Swapping side chains on a minibinder for a Nocardioides STAS domain

The target, a STAS domain-containing protein from Nocardioides: MELVDNDGAIELTGRLDGRSSAEVREALYDHIERHPDEDVRVDVTHVESIDVTALNLLAAAALKVRRAGGQVVLVGCSPALRRVVAYRGWRRLFRLERAASE

The starting design, a 64-residue minibinder: SSSVRNALFFIKDFEEDELDKASPETREELERIIRRFLERAERGMPDEAPDDFIERLIRILLNQ

Predicted complex (target, then binder):
């Protein structure tokens, strides 16, 4: 798992699981603190897999951003991930966007 | 275990940030199931996987 924190987005690459969740949590919470009241963009275009632990971590971050007045935006969300979010009843936690055209 | 630790972090934030916004009935239910989960986790005898428990908390909050 690789993580890059740009001021515009947090980019995640590879396998997101319980071993990487502490690193992702720290980066997300640091980003939220630096950008209060802003949307937090999380680019998952290059994520190969997300387990339940990592997905719950993203949901927890979304709740924290919502309390601060913003929204977590999942960029590059695959059709499979969209279905998981919908199945869990979490459509209201995230804004889902396609990857930028390039 | 890391999944229990992640659940404990989630529960702390959830209690601080979200319980006050729940209806009184939903808050009582959430407090009850959180207390049960914490008691059983402390004994090493959870009756629900920590990640499933987190999912259920979020679902209850969003569907109230």
């Amino acid at each position: 798992m690789e993580l890059v924190d740009n001021d515009g987005a947090i980019e995640l690459t590879g396998r997101l699981d319980g071993r990487s969740s502490a690193e992702v949590r720290e980066a997300l919470y640091d980003h939220i603190e630096r950008h209060p009241d802003e949307d937090v963009r999380v680019d998952v275009t290059h994520v190969e897999s997300i387990d339940v632990t990592a997905l719950n971590l993203l949901a927890a971050a979304a709740l924290k951003v919502r309390r601060a007045g913003g929204q977590v935006v999942l960029v590059g969300c695959s059709p499979a991930l969209r279905r998981v979010v919908a199945y869990r009843g979490w459509r209201r936690l995230f804004r889902l966007e396609r990857a930028a055209s390039e | 275990s890391s999944s229990v630790r992640n659940a404990l972090f989630f529960i702390k934030d959830f209690e601080e940030d979200e319980l006050d916004k729940a209806s009184p009935e939903t808050r009582e239910e959430l407090e009850r199931i959180i207390r049960r989960f914490l008691e059983r986790a402390e004994r090493g005898m959870p009756d629900e996987a920590p990640d499933d428990f987190i999912e259920r908390l979020i679902r209850i909050l969003l569907n109230q």

The site is a helical surface of the target, where nonpolar residues such as Leu63, Trp90 and Leu93 lie among the positive charges of Arg25, Lys64, Arg67 and Arg88. The binder meets it with its first and third helices. All structures and effects here are computed by a model of the interface, and none is measured. Each variant is built on the best design so far, the incumbent, and compared with it.

What happens when the binder's Ile54, in the third helix, is swapped to Val?

Prediction: The modelled interaction gets stronger, and this variant becomes the incumbent. Valine, a carbon smaller, rests against the target's Asn56 just as isoleucine does. Elsewhere, the binder's Glu18 gains packing and a salt bridge with the target's Arg67, which Asp17 stops leaning on, and the binder's Ile58 reaches the target's Leu63. The smaller side chain may let the helices settle differently.

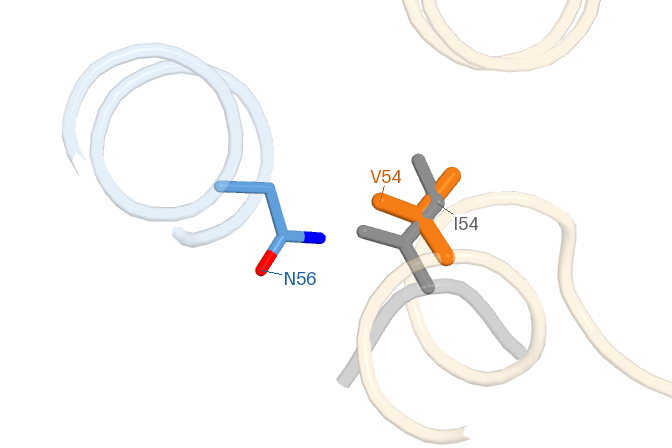
Ile54 to Val beside the target's Asn56, with the old side chain gray, the new one orange and target residues blue. Here and below, any dashes link polar atoms that lie close in one sampled model; the text follows the consensus of the predictions, so the two can differ.

What about Asp51 to Phe together with Val54 to Leu, both in the third helix?

Prediction: Binding is predicted to be far weaker, and the model cannot place the binder reliably. In the incumbent, Asp51 lies against the target's Val52 and Thr53, hydrogen-bonds to Thr53 and has a backbone hydrogen bond with Asn56. Phenylalanine has no polar side-chain group, and both swaps add bulk, so either could be responsible.

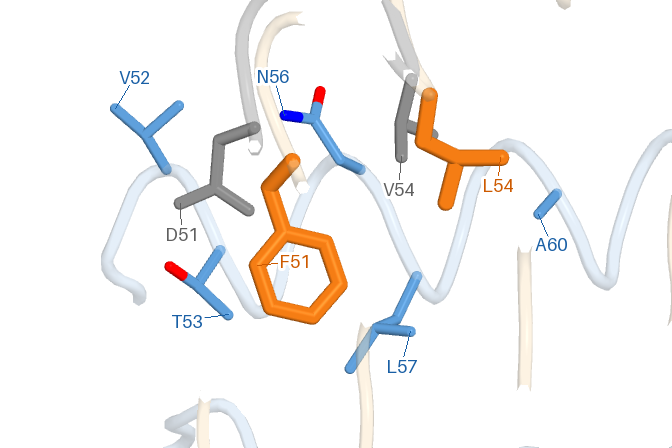
Asp51 to Phe and Val54 to Leu, with the target's Val52, Thr53 and Asn56.

How does the binder fare with Glu18 to Ala in the first helix and Ile58 to Val in the third?

Prediction: It comes out behind in the prediction. Ala18 gives up the salt bridge with the target's Arg67 and only grazes that residue. Val58 still touches the target's Trp90 but falls short of Leu63. Both shortened side chains lose contact, and their costs cannot be separated.

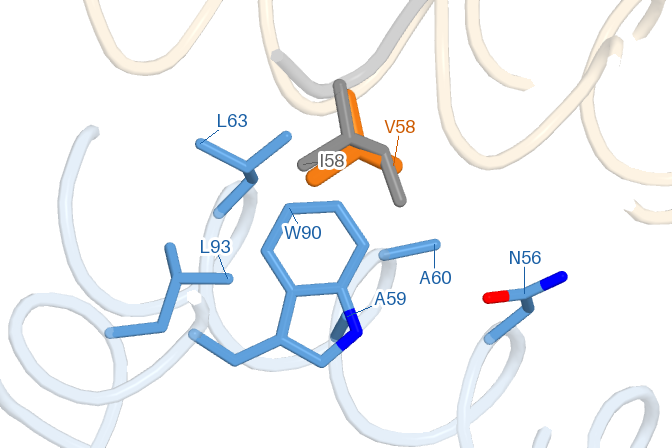
Ile58 to Val among the target's Ala59, Leu63 and Trp90.

What does Glu55 to Gly do in the middle of the third helix?

Prediction: Predicted binding is weaker. Glutamate lies along the target's Arg88 and Trp90 and forms a salt bridge with Arg88, whereas glycine merely brushes Asn56 and Trp90. The binder's Ile58 also shifts from the target's Leu63 toward Ala59 and Ala60. The lost charge pair and packing are likely causes, and glycine also tends to loosen a helix.

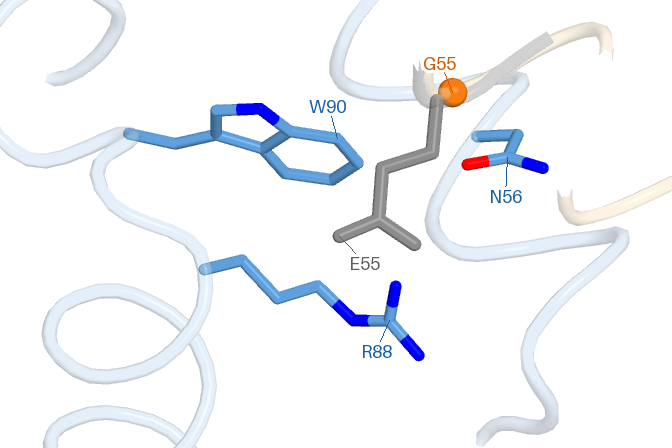
Glu55 to Gly near the target's Asn56, Arg88 and Trp90.

And Glu55 to Ile?

Prediction: The modelled interaction gets much weaker, with no dependable bound arrangement. Isoleucine offers a nonpolar surface but cannot pair with the target's Arg88. Since it does worse than glycine, its branched shape may be an additional obstacle.

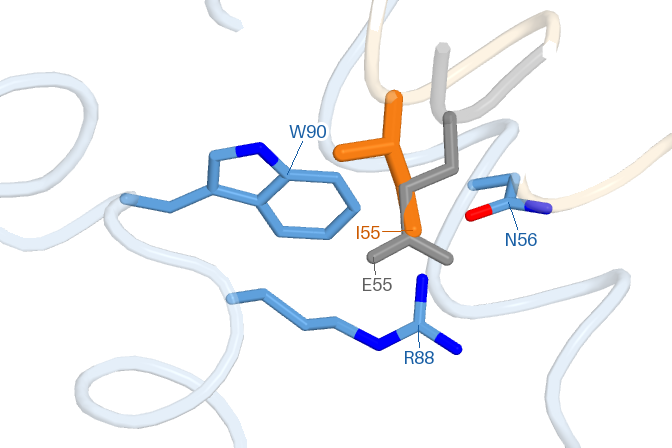
Glu55 to Ile beside the target's Arg88 and Trp90.

What follows from Asp17 to Asn in the first helix, with Ile58 to Tyr and Leu62 to Val in the third?

Prediction: This variant falls far behind in the prediction, and its position on the target is uncertain. Asn17 lacks the charge that pairs Asp17 with the target's Lys64. Tyr58 brings a large ring to where isoleucine meets the target's Leu63 and Trp90, and Val62 shortens the side chain that touches Leu93. Any of these could contribute.

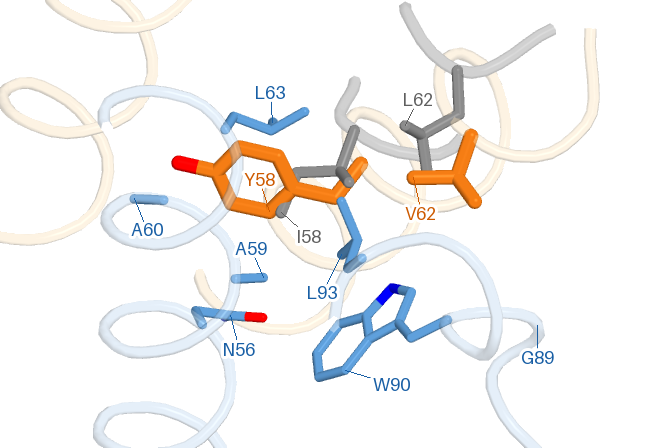
Ile58 to Tyr and Leu62 to Val, with the target's Leu63, Trp90 and Leu93.

What is the effect of Ser2 to Ala, at the start of the first helix?

Prediction: Predicted binding is about the same, so the incumbent stays. Both small side chains sit against the target's Gly18, which suggests that the serine hydroxyl adds little here.

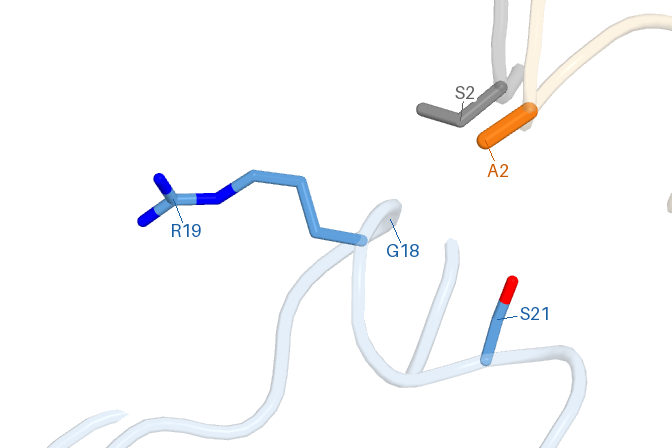
Ser2 to Ala near the target's Gly18, Arg19 and Ser21.

How does the third helix respond to Glu55 to Lys?

Prediction: The swap is predicted to impair binding severely, and the model finds no convincing placement. Lysine is long and flexible like glutamate, but it brings a positive charge to the target's Arg88. Repulsion probably replaces the salt bridge.

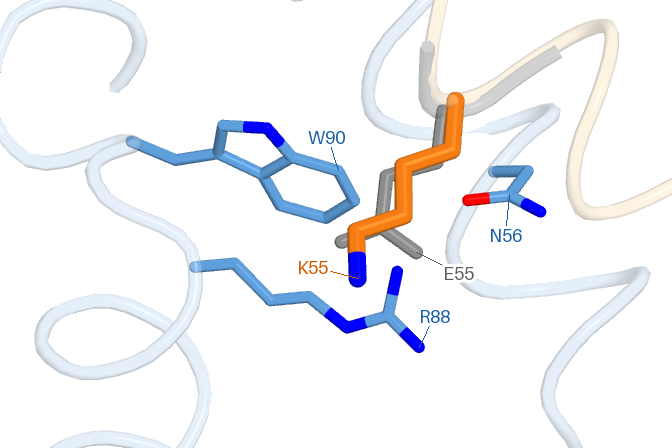
Glu55 to Lys beside the target's Arg88 and Trp90.

What if Asn6 to Phe and Phe9 to Leu in the first helix accompany Glu55 to Asp?

Prediction: Modelled binding is far weaker, with no trustworthy structure to inspect. In the incumbent, Asn6 touches the target's Thr53 and Phe9 lies on Arg25. Asp55 keeps the negative charge but may be too short to engage the target's Arg88 as glutamate does. The loss cannot be assigned to one swap.

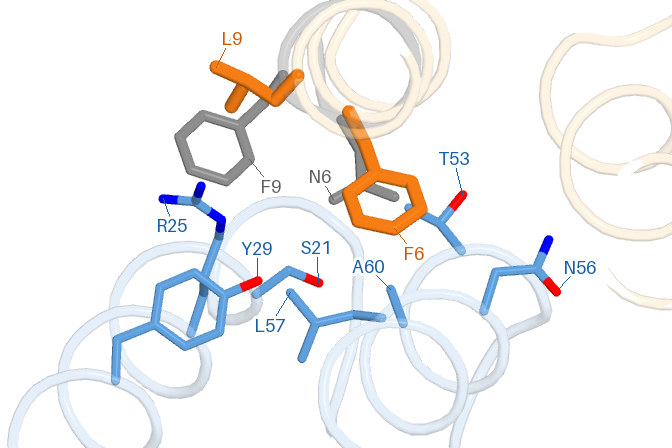
Asn6 to Phe and Phe9 to Leu, with the target's Arg25, Thr53 and Leu57.

Where do Asn6 to Leu and Asp17 to Leu, both in the first helix, leave the design?

Prediction: The pair is predicted to impair binding. Leu6 keeps the contact with the target's Thr53 and adds Asn56 and Leu57. Leu17, however, loses the salt bridge with the target's Lys64 and makes only a backbone hydrogen bond with Arg67. That loss may outweigh the broader packing, though neither swap is tested alone.

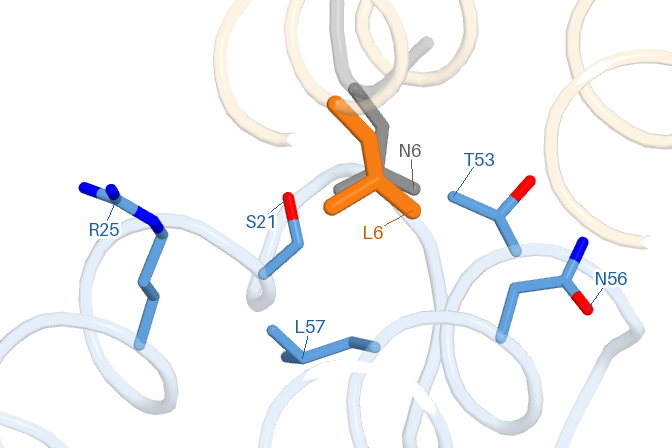
Asn6 to Leu near the target's Thr53, Asn56 and Leu57.

What comes of Lys21 to Arg, late in the first helix, with Leu61 to Val, late in the third?

Prediction: Predicted binding is stronger, and both swaps enter the incumbent. Lys21 has no consistent partner, while Arg21 packs against the target's Arg67. Their charges are alike, but the flat ends of arginines can stack, which may offset the repulsion. Val61 only skims the target's Leu63, where leucine packs, and the binder's Asn6 gains a hydrogen bond to the target's Arg25. The credit belongs to the pair.

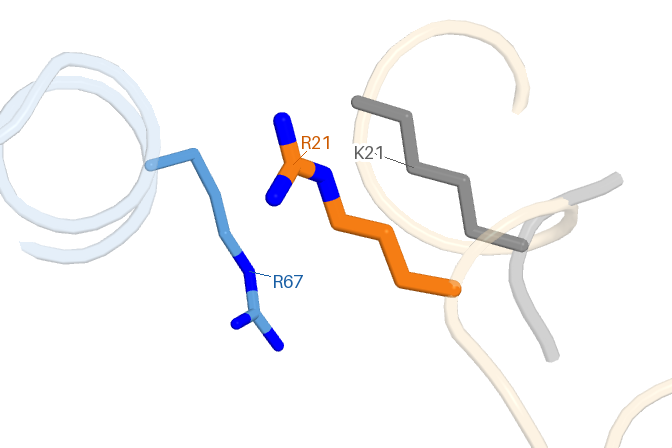
Lys21 to Arg beside the target's Arg67.

How do Ser2 to Ala, Asn6 to Phe and Arg59 to Asp work together?

Prediction: The variant comes out ahead in the prediction and takes over as the incumbent. Ala2 sits more closely on the target's Gly18. Phe6 trades hydrogen bonds with the target's Ser21 and Arg25 for packing on Arg25, Asn56 and Leu57. In the third helix, Arg59 has no steady partner, whereas Asp59 hydrogen-bonds to the target's Trp90 and may better suit a positive surface. The binder's Phe14 and Glu18 also reach the target's Leu63 as Ile58 leaves it. Ser2 to Ala alone made little difference earlier, so the other swaps are likelier contributors. Evidently Phe6, present in an earlier losing variant, can be accommodated.

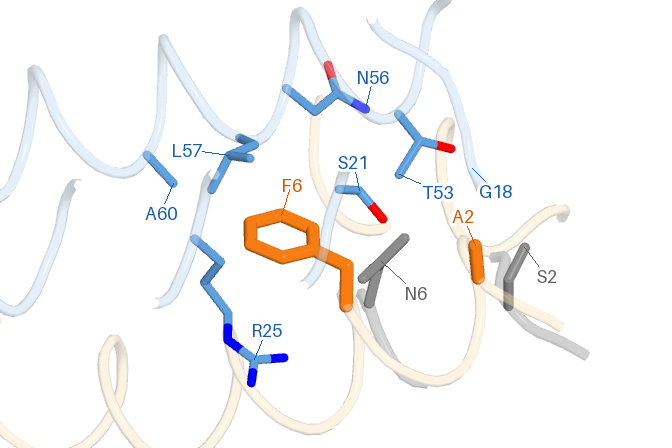
Asn6 to Phe and Ser2 to Ala, with the target's Gly18, Arg25, Asn56 and Leu57.

What happens with Phe6 to Met, Asp17 to Glu and Asp59 to Ala?

Prediction: The modelled interaction weakens sharply. Met6 still touches the target's Leu57 but exchanges Arg25 and Asn56 for Ser21 and Thr53. Glu17 preserves the salt bridge with the target's Lys64, while Ala59 cannot hydrogen-bond to Trp90. The binder's Phe14 and Glu18 also leave the target's Leu63. The changes at positions 6 and 59 are plausible causes, but neither is isolated.

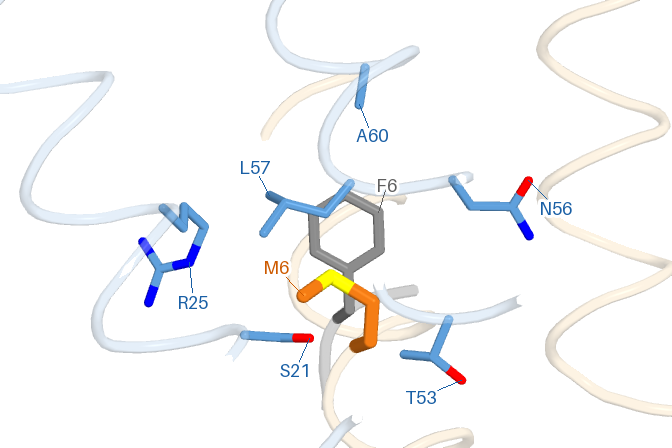
Phe6 to Met among the target's Ser21, Arg25, Thr53 and Leu57.

And Glu18 to Trp with Asp59 to Asn?

Prediction: Modelled binding is essentially unchanged, and the incumbent remains. Trp18 packs on the target's Leu63 and Arg67 as glutamate does, without the salt bridge, and Asn59 keeps the hydrogen bond to Trp90. Neither negative charge seems essential in this combination, perhaps because the large ring compensates and the amide still accepts a hydrogen bond.

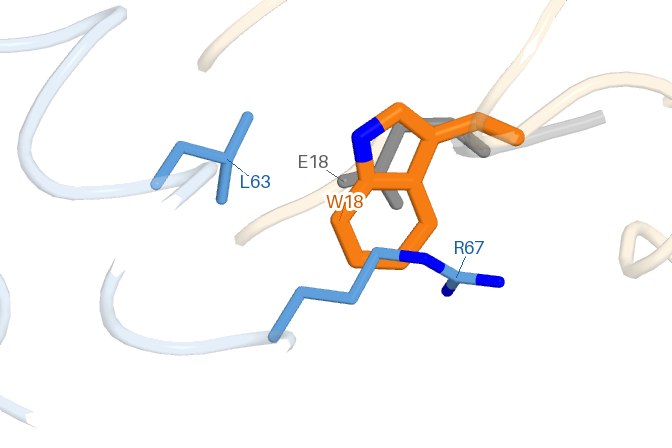
Eighteen's swap, Glu18 to Trp, beside the target's Leu63 and Arg67.

What do Ser3 to Ala in the first helix, Ala49 to Ser in a loop and Asp51 to Asn do?

Prediction: Predicted binding is weaker. Position 3 hardly touches the target's Thr53 either way, and position 49 has no lasting contact. Asn51 reproduces aspartate's packing and hydrogen bonds around the target's Val52, Thr53 and Asn56. The contacts do not explain the decline, though the lost negative charge might matter.

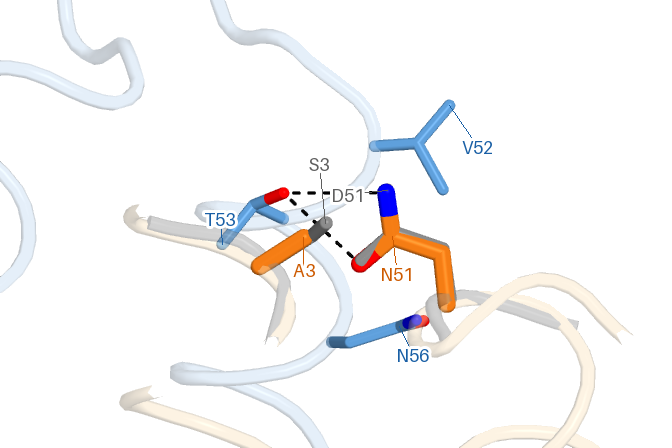
Asp51 to Asn and Ser3 to Ala, with the target's Val52, Thr53 and Asn56.

How do Ser3 to Ala and Asp51 to Asn fare on their own?

Prediction: They land far behind the incumbent in the prediction. Their own contacts again stay the same, but the binder's Phe6 loses its packing on the target's Arg25, and the binder's Asp13 stops packing on Lys64 while gaining a hydrogen bond to Tyr29. Ser49 is thus not needed for the decline, though why the drop is larger without it is unclear.

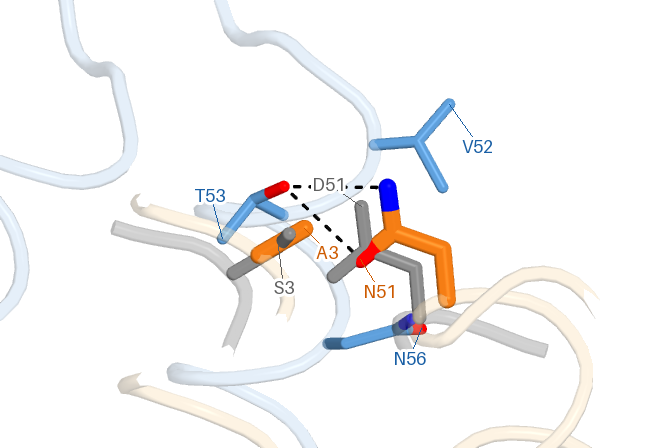
Asp51 to Asn and Ser3 to Ala near the target's Val52, Thr53 and Asn56.

What results from Phe9 to Gln, Arg21 to Gln and Glu55 to Asn?

Prediction: Together they are predicted to impair binding greatly. Gln9 keeps the target's Arg25 but loses Tyr29, and Gln21 still packs on Arg67. Asn55 forfeits the salt bridge and scarcely reaches the target's Arg88 and Trp90. The binder's Asp13 also loses its salt bridge with the target's Lys64. The result fits the earlier sensitivity of position 55, although the other swaps may contribute.

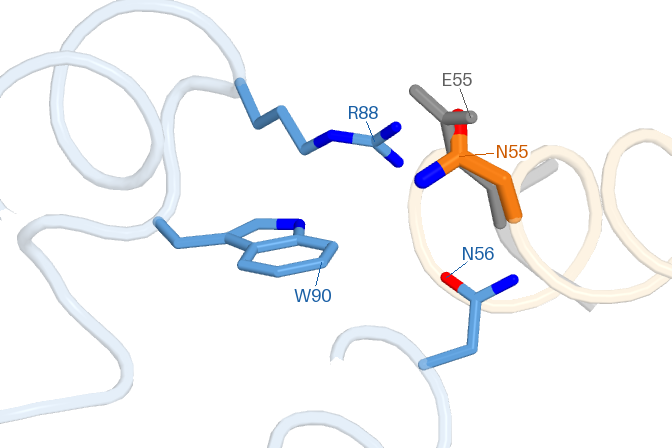
Glu55 to Asn near the target's Asn56, Arg88 and Trp90.

What about Ser3 to Ala combined with Glu55 to Ile?

Prediction: Predicted binding is much weaker, and the binder's placement is unreliable. Ser3 has only a glancing contact with the target's Thr53, while Glu55 supplies the salt bridge with Arg88. Isoleucine at 55 had a similar effect alone, making it the likelier cause.

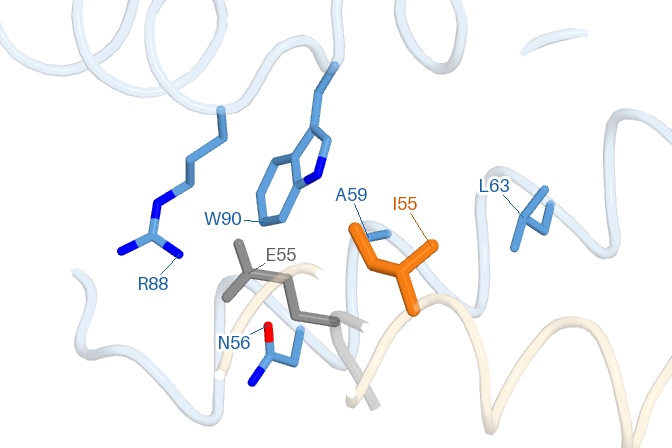
Glu55 to Ile, with the target's Asn56, Arg88 and Trp90.

How does the design respond to Ala2 to Thr, Ser3 to Asn and Val61 to Phe?

Prediction: The modelled interaction gets far weaker, and no credible complex emerges. All these swaps add bulk, where the incumbent's Ala2 meets the target's Gly18, Ser3 grazes Thr53 and Val61 rests on Leu63. Crowding is a possible reason, but its location is unresolved.

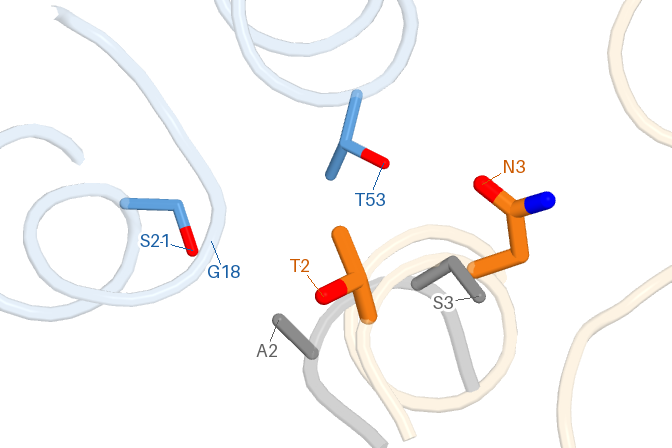
Ala2 to Thr and Ser3 to Asn, overlaid on the incumbent's pose near the target's Gly18, Ser21 and Thr53.

The best design overall carries Ser2 to Ala, Asn6 to Phe, Lys21 to Arg, Ile54 to Val, Arg59 to Asp and Leu61 to Val. Its interface is modelled with confidence, and its predicted binding is far stronger than that of the starting design.

Its sequence is: SASVRFALFFIKDFEEDELDRASPETREELERIIRRFLERAERGMPDEAPDDFVERLIDIVLNQ

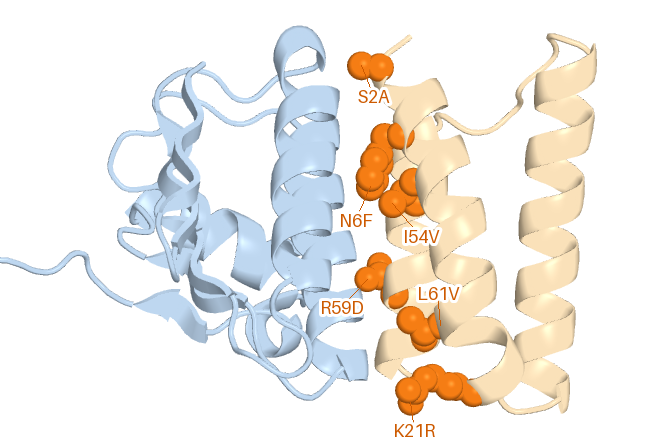
The final complex, with the target pale blue, the binder pale orange and side chains that differ from the start as orange spheres.

For this target, the predictions favor acidic side chains facing its positive charges, with well-fitted nonpolar groups between them. The clearest preference is glutamate at binder position 55, against the target's Arg88 and Trp90, since every variant replacing it falls behind. The favored design also pairs Asp13 and Asp17 with the target's Lys64 and keeps Asp51 at the target's Thr53. Position 59 appears to suit a hydrogen-bond acceptor for the target's Trp90, and position 18 takes glutamate or tryptophan beside the target's Leu63 and Arg67, with the binder's Arg21 close by.

For packing, the predictions favor valine at binder position 54 and, on evidence from combined swaps, phenylalanines at 6 and 9 over the target's Arg25. The binder's Ile58, Val61 and Leu62 cover the target's Trp90, Leu63 and Leu93 respectively. They argue against a positive, branched or missing side chain at 55 and, less conclusively, against removing the charge at 17 or 51 or placing large rings at 51, 58 or 61.